# Nanobody variants against holo-[acyl-carrier-protein] synthase

The target was holo-[acyl-carrier-protein] synthase from Campylobacterota: MIGIDIIKISRMGALLERFGSKAMGRFLSKDEIELVKNHKTASGFWAAKEACSKALGVGIGAECGFHDITIFKSSNGAPNIRLSQKIVKEFNVKSISLSITHDGEYAIAVVTIESTAANKI

The starting binder was a 117-residue nanobody: QLQLVESGGGLVQAGGSLRLSCTASGSTLEMGWFRQGPGKEREFVASIDSDNGDTYYVDSVKGRFTISRDNAKNTLYLQMNSLKSEDTAVYYCAALYRYGGEPYFHWGKGTRVTVSS

In silico complex, binder last:
Amino acid sequence: MIGIDIIKISRMGALLERFGSKAMGRFLSKDEIELVKNHKTASGFWAAKEACSKALGVGIGAECGFHDITIFKSSNGAPNIRLSQKIVKEFNVKSISLSITHDGEYAIAVVTIESTAANKI
Amino acid sequence: QLQLVESGGGLVQAGGSLRLSCTASGSTLEMGWFRQGPGKEREFVASIDSDNGDTYYVDSVKGRFTISRDNAKNTLYLQMNSLKSEDTAVYYCAALYRYGGEPYFHWGKGTRVTVSS
């Protein structure tokens, strides 16, 4: 399963400048906020969580919220992703991978999920 | 698109009180009040987290203004007490919300507050 999301960095930047960095708590944990160096990073994390919810096929909502998805840094400094146990069990997630890039006006995230999703038939 | 409908502005004597209201047409992540005084930039006044109800204020209004929210009505309030001439401004309701997988920021049209001495 694969999900992709793209976000305009200036839109996120304007939001954070107006409401301040505390607004990041609406979609990030305290630990994730400590990883955010600027509005580019915040944009990438939003896109990552949206891409993840798309890969799950549900979008952000009652089935999978922003706080069910955690972004962290691996030992090499690359962003990585994990899901809450609720989501892992519900969707039979075996593995998840994330890539984030920034170029000019945009942040883009791609999430792939390997699952043993039940056949609907 | 989210709609924000403000009310409660008016003319009031220094030391008086006003209550501003703002109704949102849908769910929000964060709501707040900003203001723009004559010849000034728009500045933050107060905000409230839509989930946990935590409140934040600019120092100049702490102890005089109270922000609150009725989640059932999607309505934001600003109770303004002990008003000063420096509080004269257009007051804007603002919201952070998610639509179509994208974050958005939206202003209301504003409500004028005039504090006379």

The site was largely helical. Target L15, F19 and W46 offered a hydrophobic surface, bordered by basic R11, R18, K22 and R26 and by acidic D5 and E50. Residues are numbered sequentially along each chain, without an antibody scheme.

All structures and effects on binding here are a prediction model's presumably reasonable guesses, and none was measured. Each trial was built on and compared with the best design up to that point, called the parent sequence.

## Trial 1: L96I

The L96I variant was dropped, being predicted to bind far worse. Binder L96 had rested against target L15 and F19, and with isoleucine the nanobody could no longer be placed reliably. Moving the branch closer to the backbone may have spoiled the fit in this particular sequence.

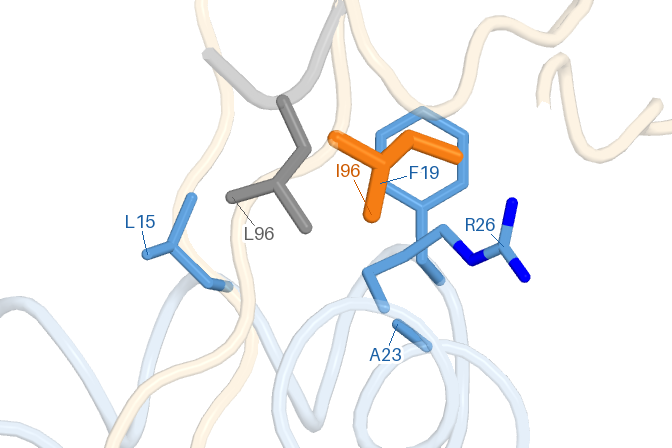
L96I overlaid on the parent's pose, with the old side chain gray, the new one orange, and target L15, F19, A23 and R26 blue. Dashes in these pictures mark polar contacts in a single prediction; the discussion ignores those that don't recur across predictions.

## Trial 2: F105Q

F105Q was a predicted impairment, and a large one. Binder F105 had covered target L15, R18 and F19, whereas the glutamine variant found no convincing binding mode. A polar amide is presumably a poor substitute for a ring on so greasy a patch.

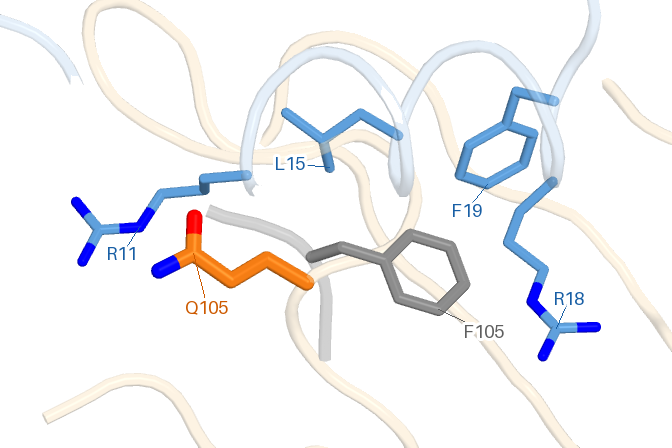
F105Q overlaid on the parent's pose, beside target R11, L15, R18 and F19.

## Trial 3: D51W+E102L

The D51W+E102L variant was expected to bind much more weakly than the parent sequence. Binder D51 had formed a salt bridge with target R26, and binder E102 another with target R11, despite lying near the like charge of D5. The variant's placement was uncertain. Losing both carboxylates is a plausible cause, though the cost cannot be divided between the replacements.

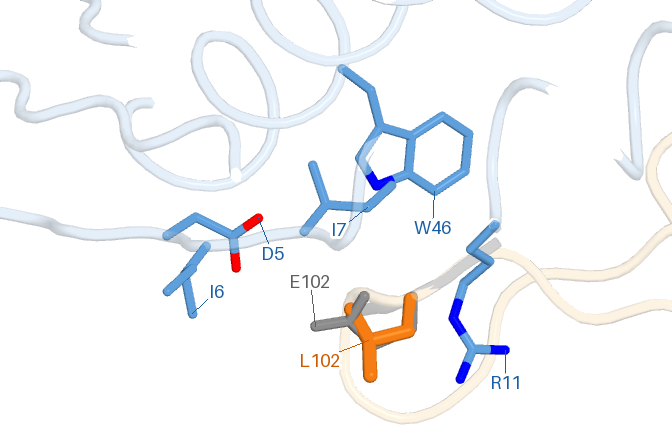
The E102L replacement, with target D5, I6, I7, R11 and W46.

## Trial 4: L29Y

Relative to the parent sequence, L29Y made the nanobody a far poorer predicted binder. Binder L29 had nestled against target R26 and W46. The longer, more rigid tyrosine may not fit there, but this trial gave no dependable complex in which to check.

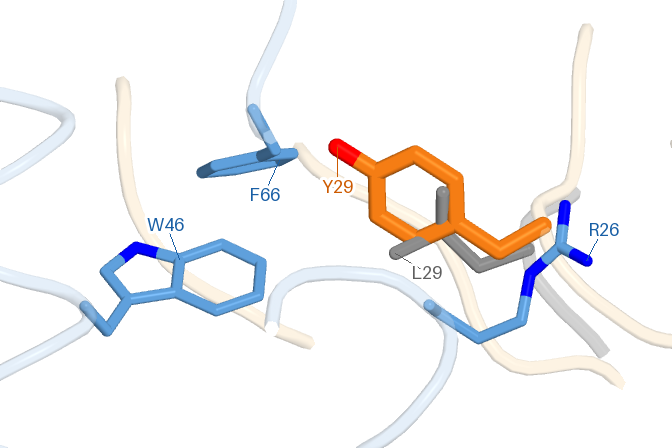
L29Y beside target R26, W46 and F66.

## Trial 5: D49Q+F105Q

The D49Q+F105Q variant was discarded, with far worse computed binding. Binder D49 had lain against target R26 and paired with its charge, while binder F105 had met target L15, R18 and F19. With glutamines, no clear docking emerged. F105Q had been very damaging alone, so this says little about D49.

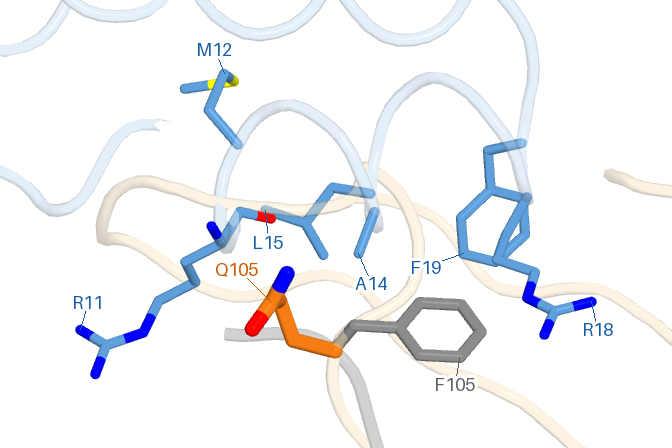
F105Q from the double variant, overlaid on the parent's pose near target R11, L15, R18 and F19.

## Trial 6: F105S

F105S was modelled to impair binding. The ring's contacts with target L15, R18 and F19 gave way to an ill-defined complex. Serine cost less than glutamine had, for reasons the contacts do not reveal, but both results suggest that this position needs a sizeable hydrophobic group.

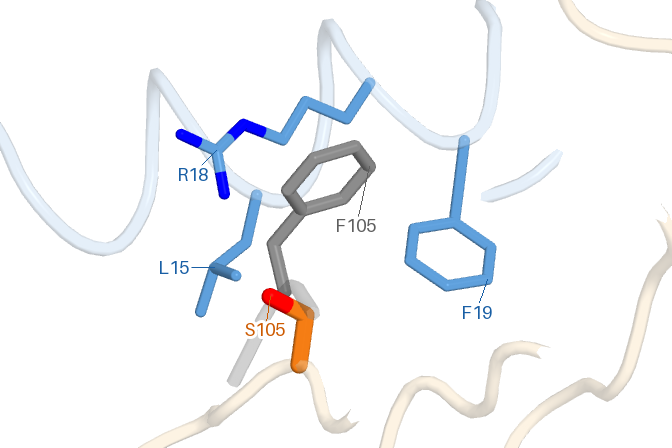
F105S facing target L15, R18 and F19.

## Trial 7: A94V

The A94V variant was expected to bind far more weakly than the parent sequence. Binder A94 had only grazed target F19, yet with valine the nanobody had no trustworthy position on the target. So light a contact hardly explains the loss; perhaps the extra methyl groups crowded neighbouring binder residues.

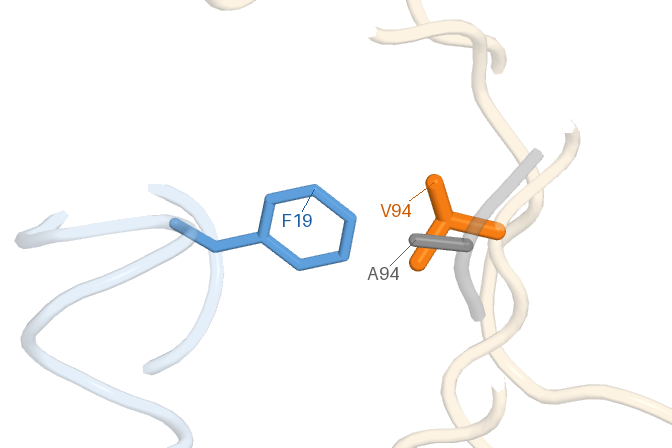
A94V near target F19.

## Trial 8: D51S

D51S made the nanobody a poorer predicted binder than the parent sequence. Serine could not reproduce the salt bridge from binder D51 to target R26, and the arrangement of the complex became doubtful. The starting design, still the parent sequence at this point, seems to have relied on that charge pair.

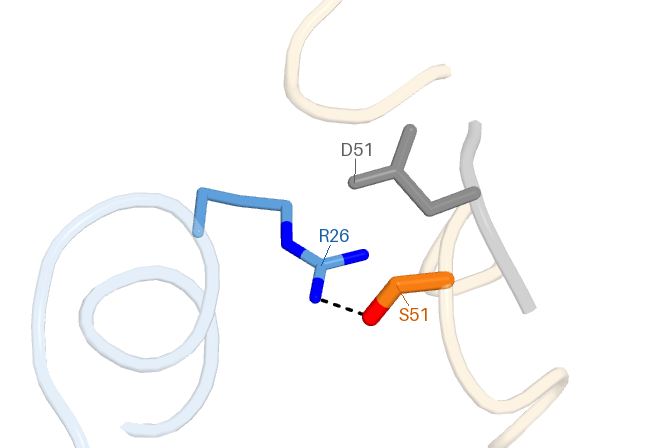
D51S beside target R26.

## Trial 9: G101N

The G101N variant was set aside, as it was modelled to bind far worse. Binder G101 had made a backbone hydrogen bond with target W46, and the asparagine variant did not settle into a credible complex. The new side chain may have been too large for the space or may have reshaped the loop.

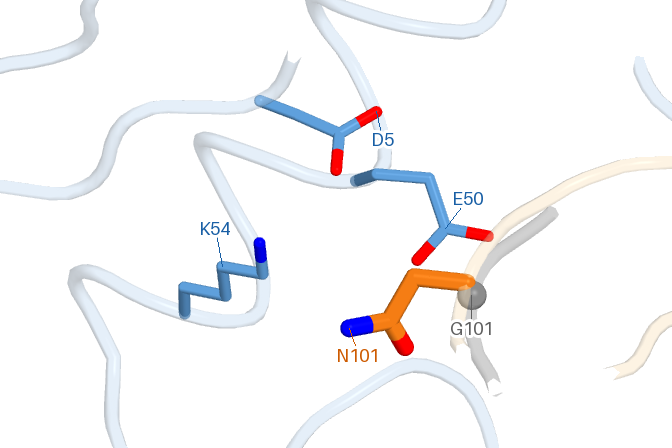
G101N with target D5, E50 and K54.

## Trial 10: E30F

E30F was a predicted improvement by a wide margin, and the variant became the parent sequence. Binder E30 had touched target F19 and formed a salt bridge with K22. Phenylalanine gave up that bridge and lay across F19, K22 and A23, while binder D49 lost its packing against target R26.

I would infer that this part of the helix rewards nonpolar cover more than charge pairing. An exposed salt bridge competes with water, whereas a ring can bury phenylalanine, alanine and the aliphatic stem of a lysine together.

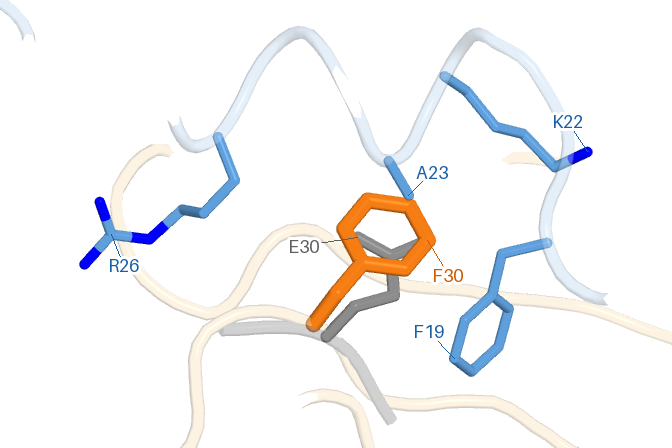
E30F against target F19, K22, A23 and R26.

## Trial 11: G101S

The G101S variant was expected to bind on par with the parent sequence and was not retained. Binder S101 kept the backbone hydrogen bond to target W46 and added contact with E50. There appeared to be room for a small side chain, but filling it brought no evident benefit.

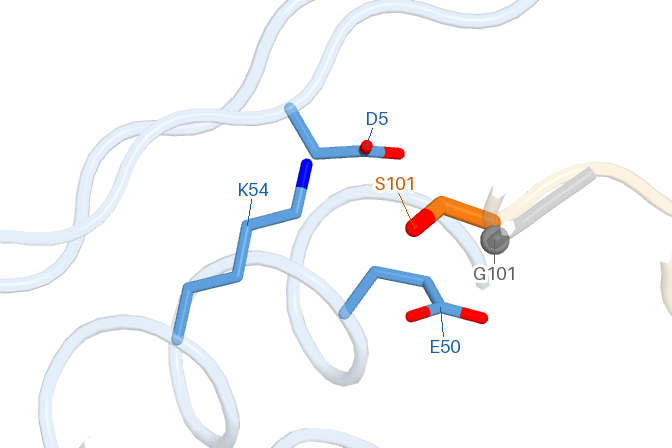
G101S near target D5, E50 and K54.

## Trial 12: F30L+R98S

Compared with the parent sequence, F30L+R98S gave a much poorer computed binder. Binder L30 touched target F19 and R26 but lacked the ring's contacts with K22 and A23. Binder R98 had stretched along target W46, I60 and F66, forming a salt bridge with E50 and a hydrogen bond to the I60 backbone. Serine managed only the W46 contact and a hydrogen bond to E50.

Elsewhere, binder D51 gained a salt bridge to target R26, binder E102 met target I7, and binder L96 lost target F19. Both replacements gave up plausible anchors, so neither can take the blame alone.

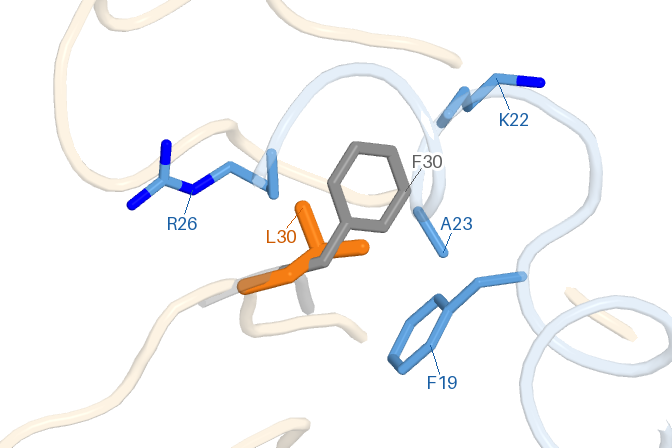
The F30L replacement, with target F19, K22, A23 and R26.

## Trial 13: L29Y

The L29Y variant, now built with F30 present, was dropped for far worse predicted binding. Tyrosine still lay against target R26 and W46 and also reached F66, but the backbone hydrogen bond from binder L29 to target R26 was gone. Together with trial 4, this suggests that the ring's bulk or its hydroxyl is poorly accommodated here.

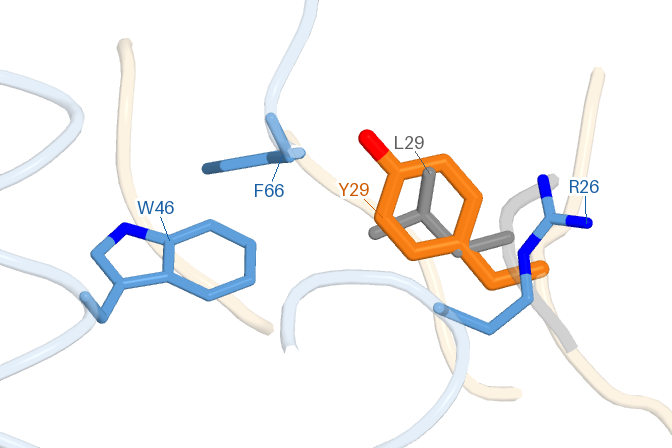
L29Y among target R26, W46 and F66.

## Trial 14: M31R+R98W

M31R+R98W was, in the prediction, a severe impairment. Binder M31 had merely brushed target F19, while binder R98 had engaged target W46, E50, I60 and F66. The variant could not be docked with any certainty. Tryptophan cannot replace arginine's salt bridge to E50, but a new charge at 31 might also have disturbed the nanobody, and the trial does not separate these effects.

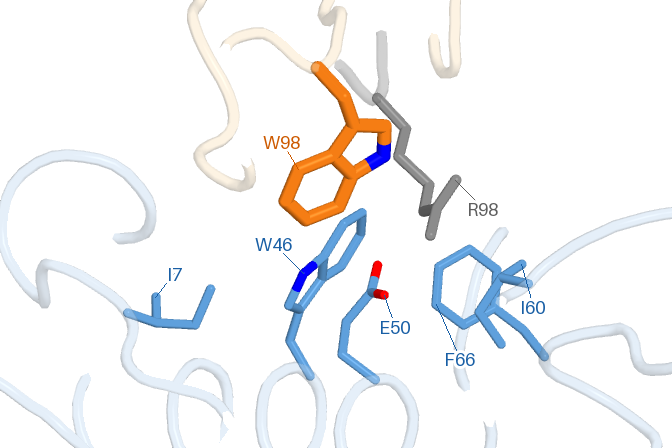
R98W overlaid on the parent's pose, with target I7, W46, E50, I60 and F66.

## Trial 15: L96I

The L96I variant was predicted to bind more strongly than the parent sequence, and it was carried forward with F30. Binder I96 touched target L15 and F19 just as leucine had, so the gain may lie in finer shape matching than the contacts show.

The same replacement had been very costly in trial 1, and the only difference between the backgrounds was E30F. Binder residues 30 and 96 both met target F19, so the added ring may have steadied that patch in a way that suited isoleucine.

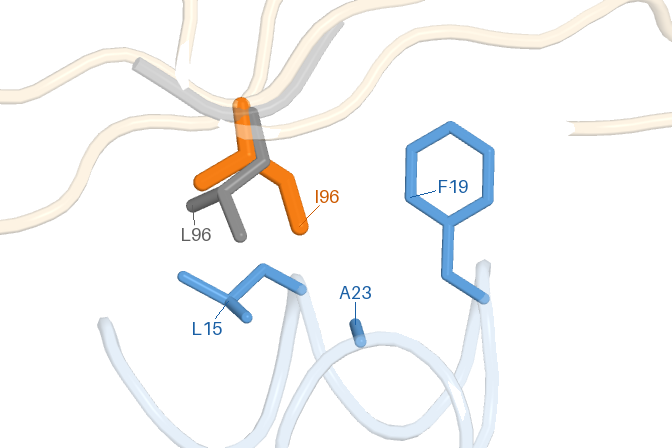
L96I against target L15, F19 and A23.

## Trial 16: G101S

On the parent sequence carrying F30 and I96, G101S gave a roughly equivalent predicted binder and was not kept. Serine again preserved the backbone hydrogen bond to target W46 and leaned against E50. As in trial 11, the added contact seemed merely tolerated.

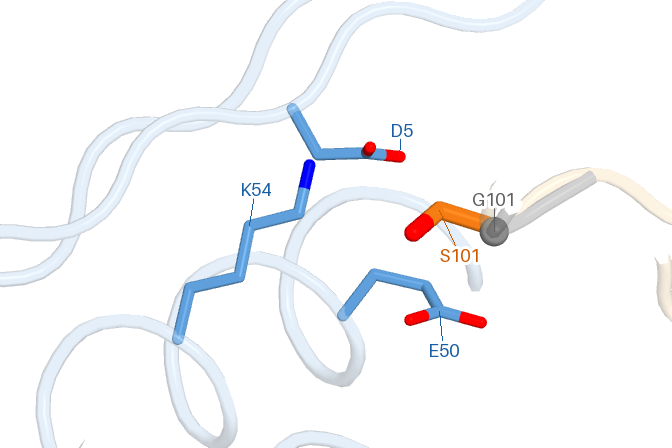
G101S beside target D5, E50 and K54.

## Trial 17: S50T+G101S

The S50T+G101S variant was a keeper, modelled to bind better, and became the parent sequence. Binder S50 had made no consistent target contact, whereas threonine just reached target R26. Binder S101 again held the backbone bond to target W46 and touched E50, and binder R98 lost its contact with target F66.

G101S alone had made no clear difference on this same parent sequence, which points to S50T, either by itself or in concert with S101. Its faint contact is a thin explanation; the branched side chain may also have steadied the loop bearing binder D49 and D51.

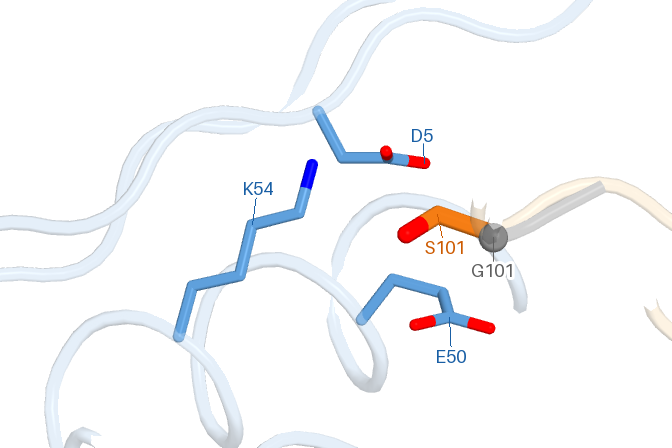
G101S from the double variant, with target D5, E50 and K54.

## Trial 18: T50D

T50D was a predicted impairment, so threonine stayed. Aspartate lost the light touch on target R26 and found no lasting partner, although binder R98 regained target F66. An acid near an arginine might look attractive, but no salt bridge formed, perhaps because the side chain pointed the wrong way or was repelled by binder D49 and D51.

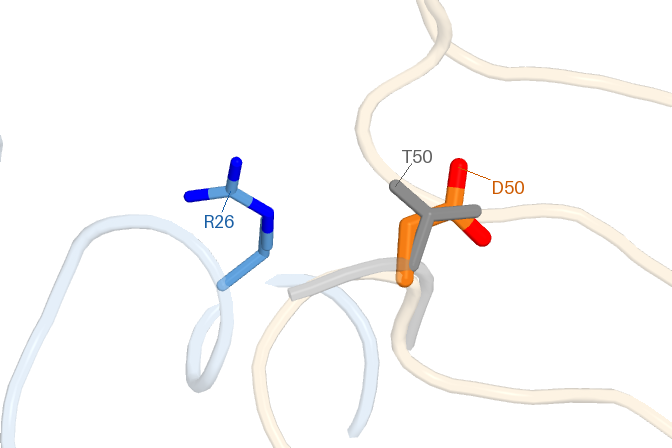
T50D near target R26.

## Trial 19: D51P

The D51P variant was expected to bind far more weakly than the parent sequence and was rejected. Proline lay against target R26 as the aspartate had, and binder F30 gained contact with R26 too, so the contacts do not account for the loss. Proline may have strained the loop. Like the serine and tryptophan tried here, it also removed a negative charge beside R26.

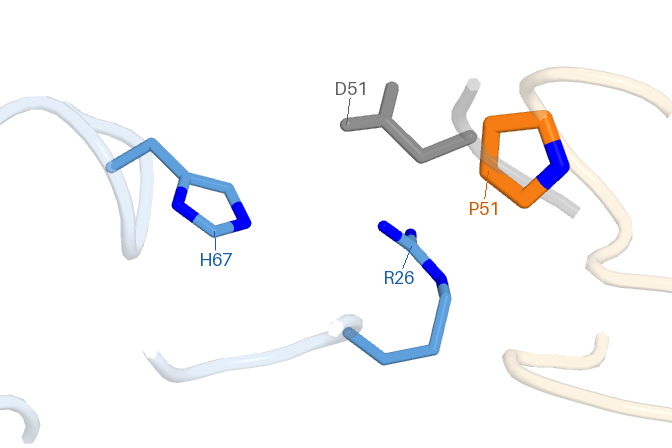
D51P with target R26 and H67.

## The best design and what the target wants

The best design was that of trial 17, carrying E30F+S50T+L96I+G101S: QLQLVESGGGLVQAGGSLRLSCTASGSTLFMGWFRQGPGKEREFVASIDTDNGDTYYVDSVKGRFTISRDNAKNTLYLQMNSLKSEDTAVYYCAAIYRYGSEPYFHWGKGTRVTVSS

It was predicted to bind far better than the starting design, and its interface was modelled with confidence.

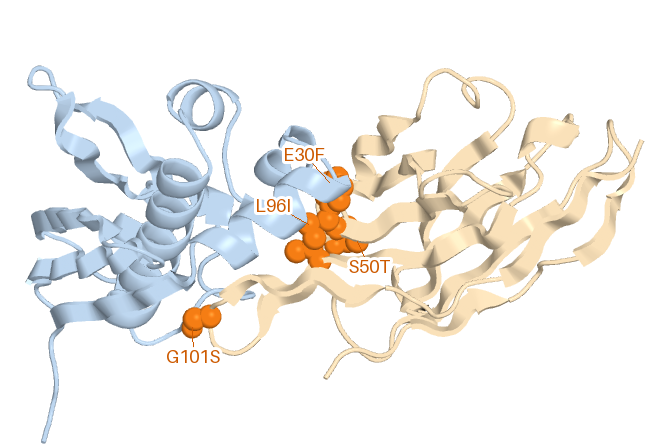
The final complex, with the target pale blue, the binder pale orange, and the side chains changed by E30F+S50T+L96I+G101S as orange spheres.

Above all, the predictions favor hydrophobic cover over target L15 and F19. In the best design, binder F30 spanned target F19, K22 and A23, while binder I96 and F105 met both L15 and F19, with binder F34 and P103 alongside. Phenylalanine was much preferred to glutamate at 30, and isoleucine beat leucine at 96 only once that ring was present.

Around target R26, the predictions favor binder leucine at 29, threonine at 50 and aspartate at 51, with D49 supplying a salt bridge. Toward target W46 and E50, they favor a small residue at binder 101, either glycine or serine. Binder R98 paired with target E50 and binder E102 with target R11. Both look worth keeping, although they, like D49, were only replaced in combination with other changes.

The predictions argue against polar side chains at binder 105, tyrosine at 29, valine at 94, asparagine at 101, aspartate at 50, and serine or proline at 51. They favor a closely fitted nonpolar centre with complementary charges at its rim, and they gave no dependable reward for simply touching more of the target.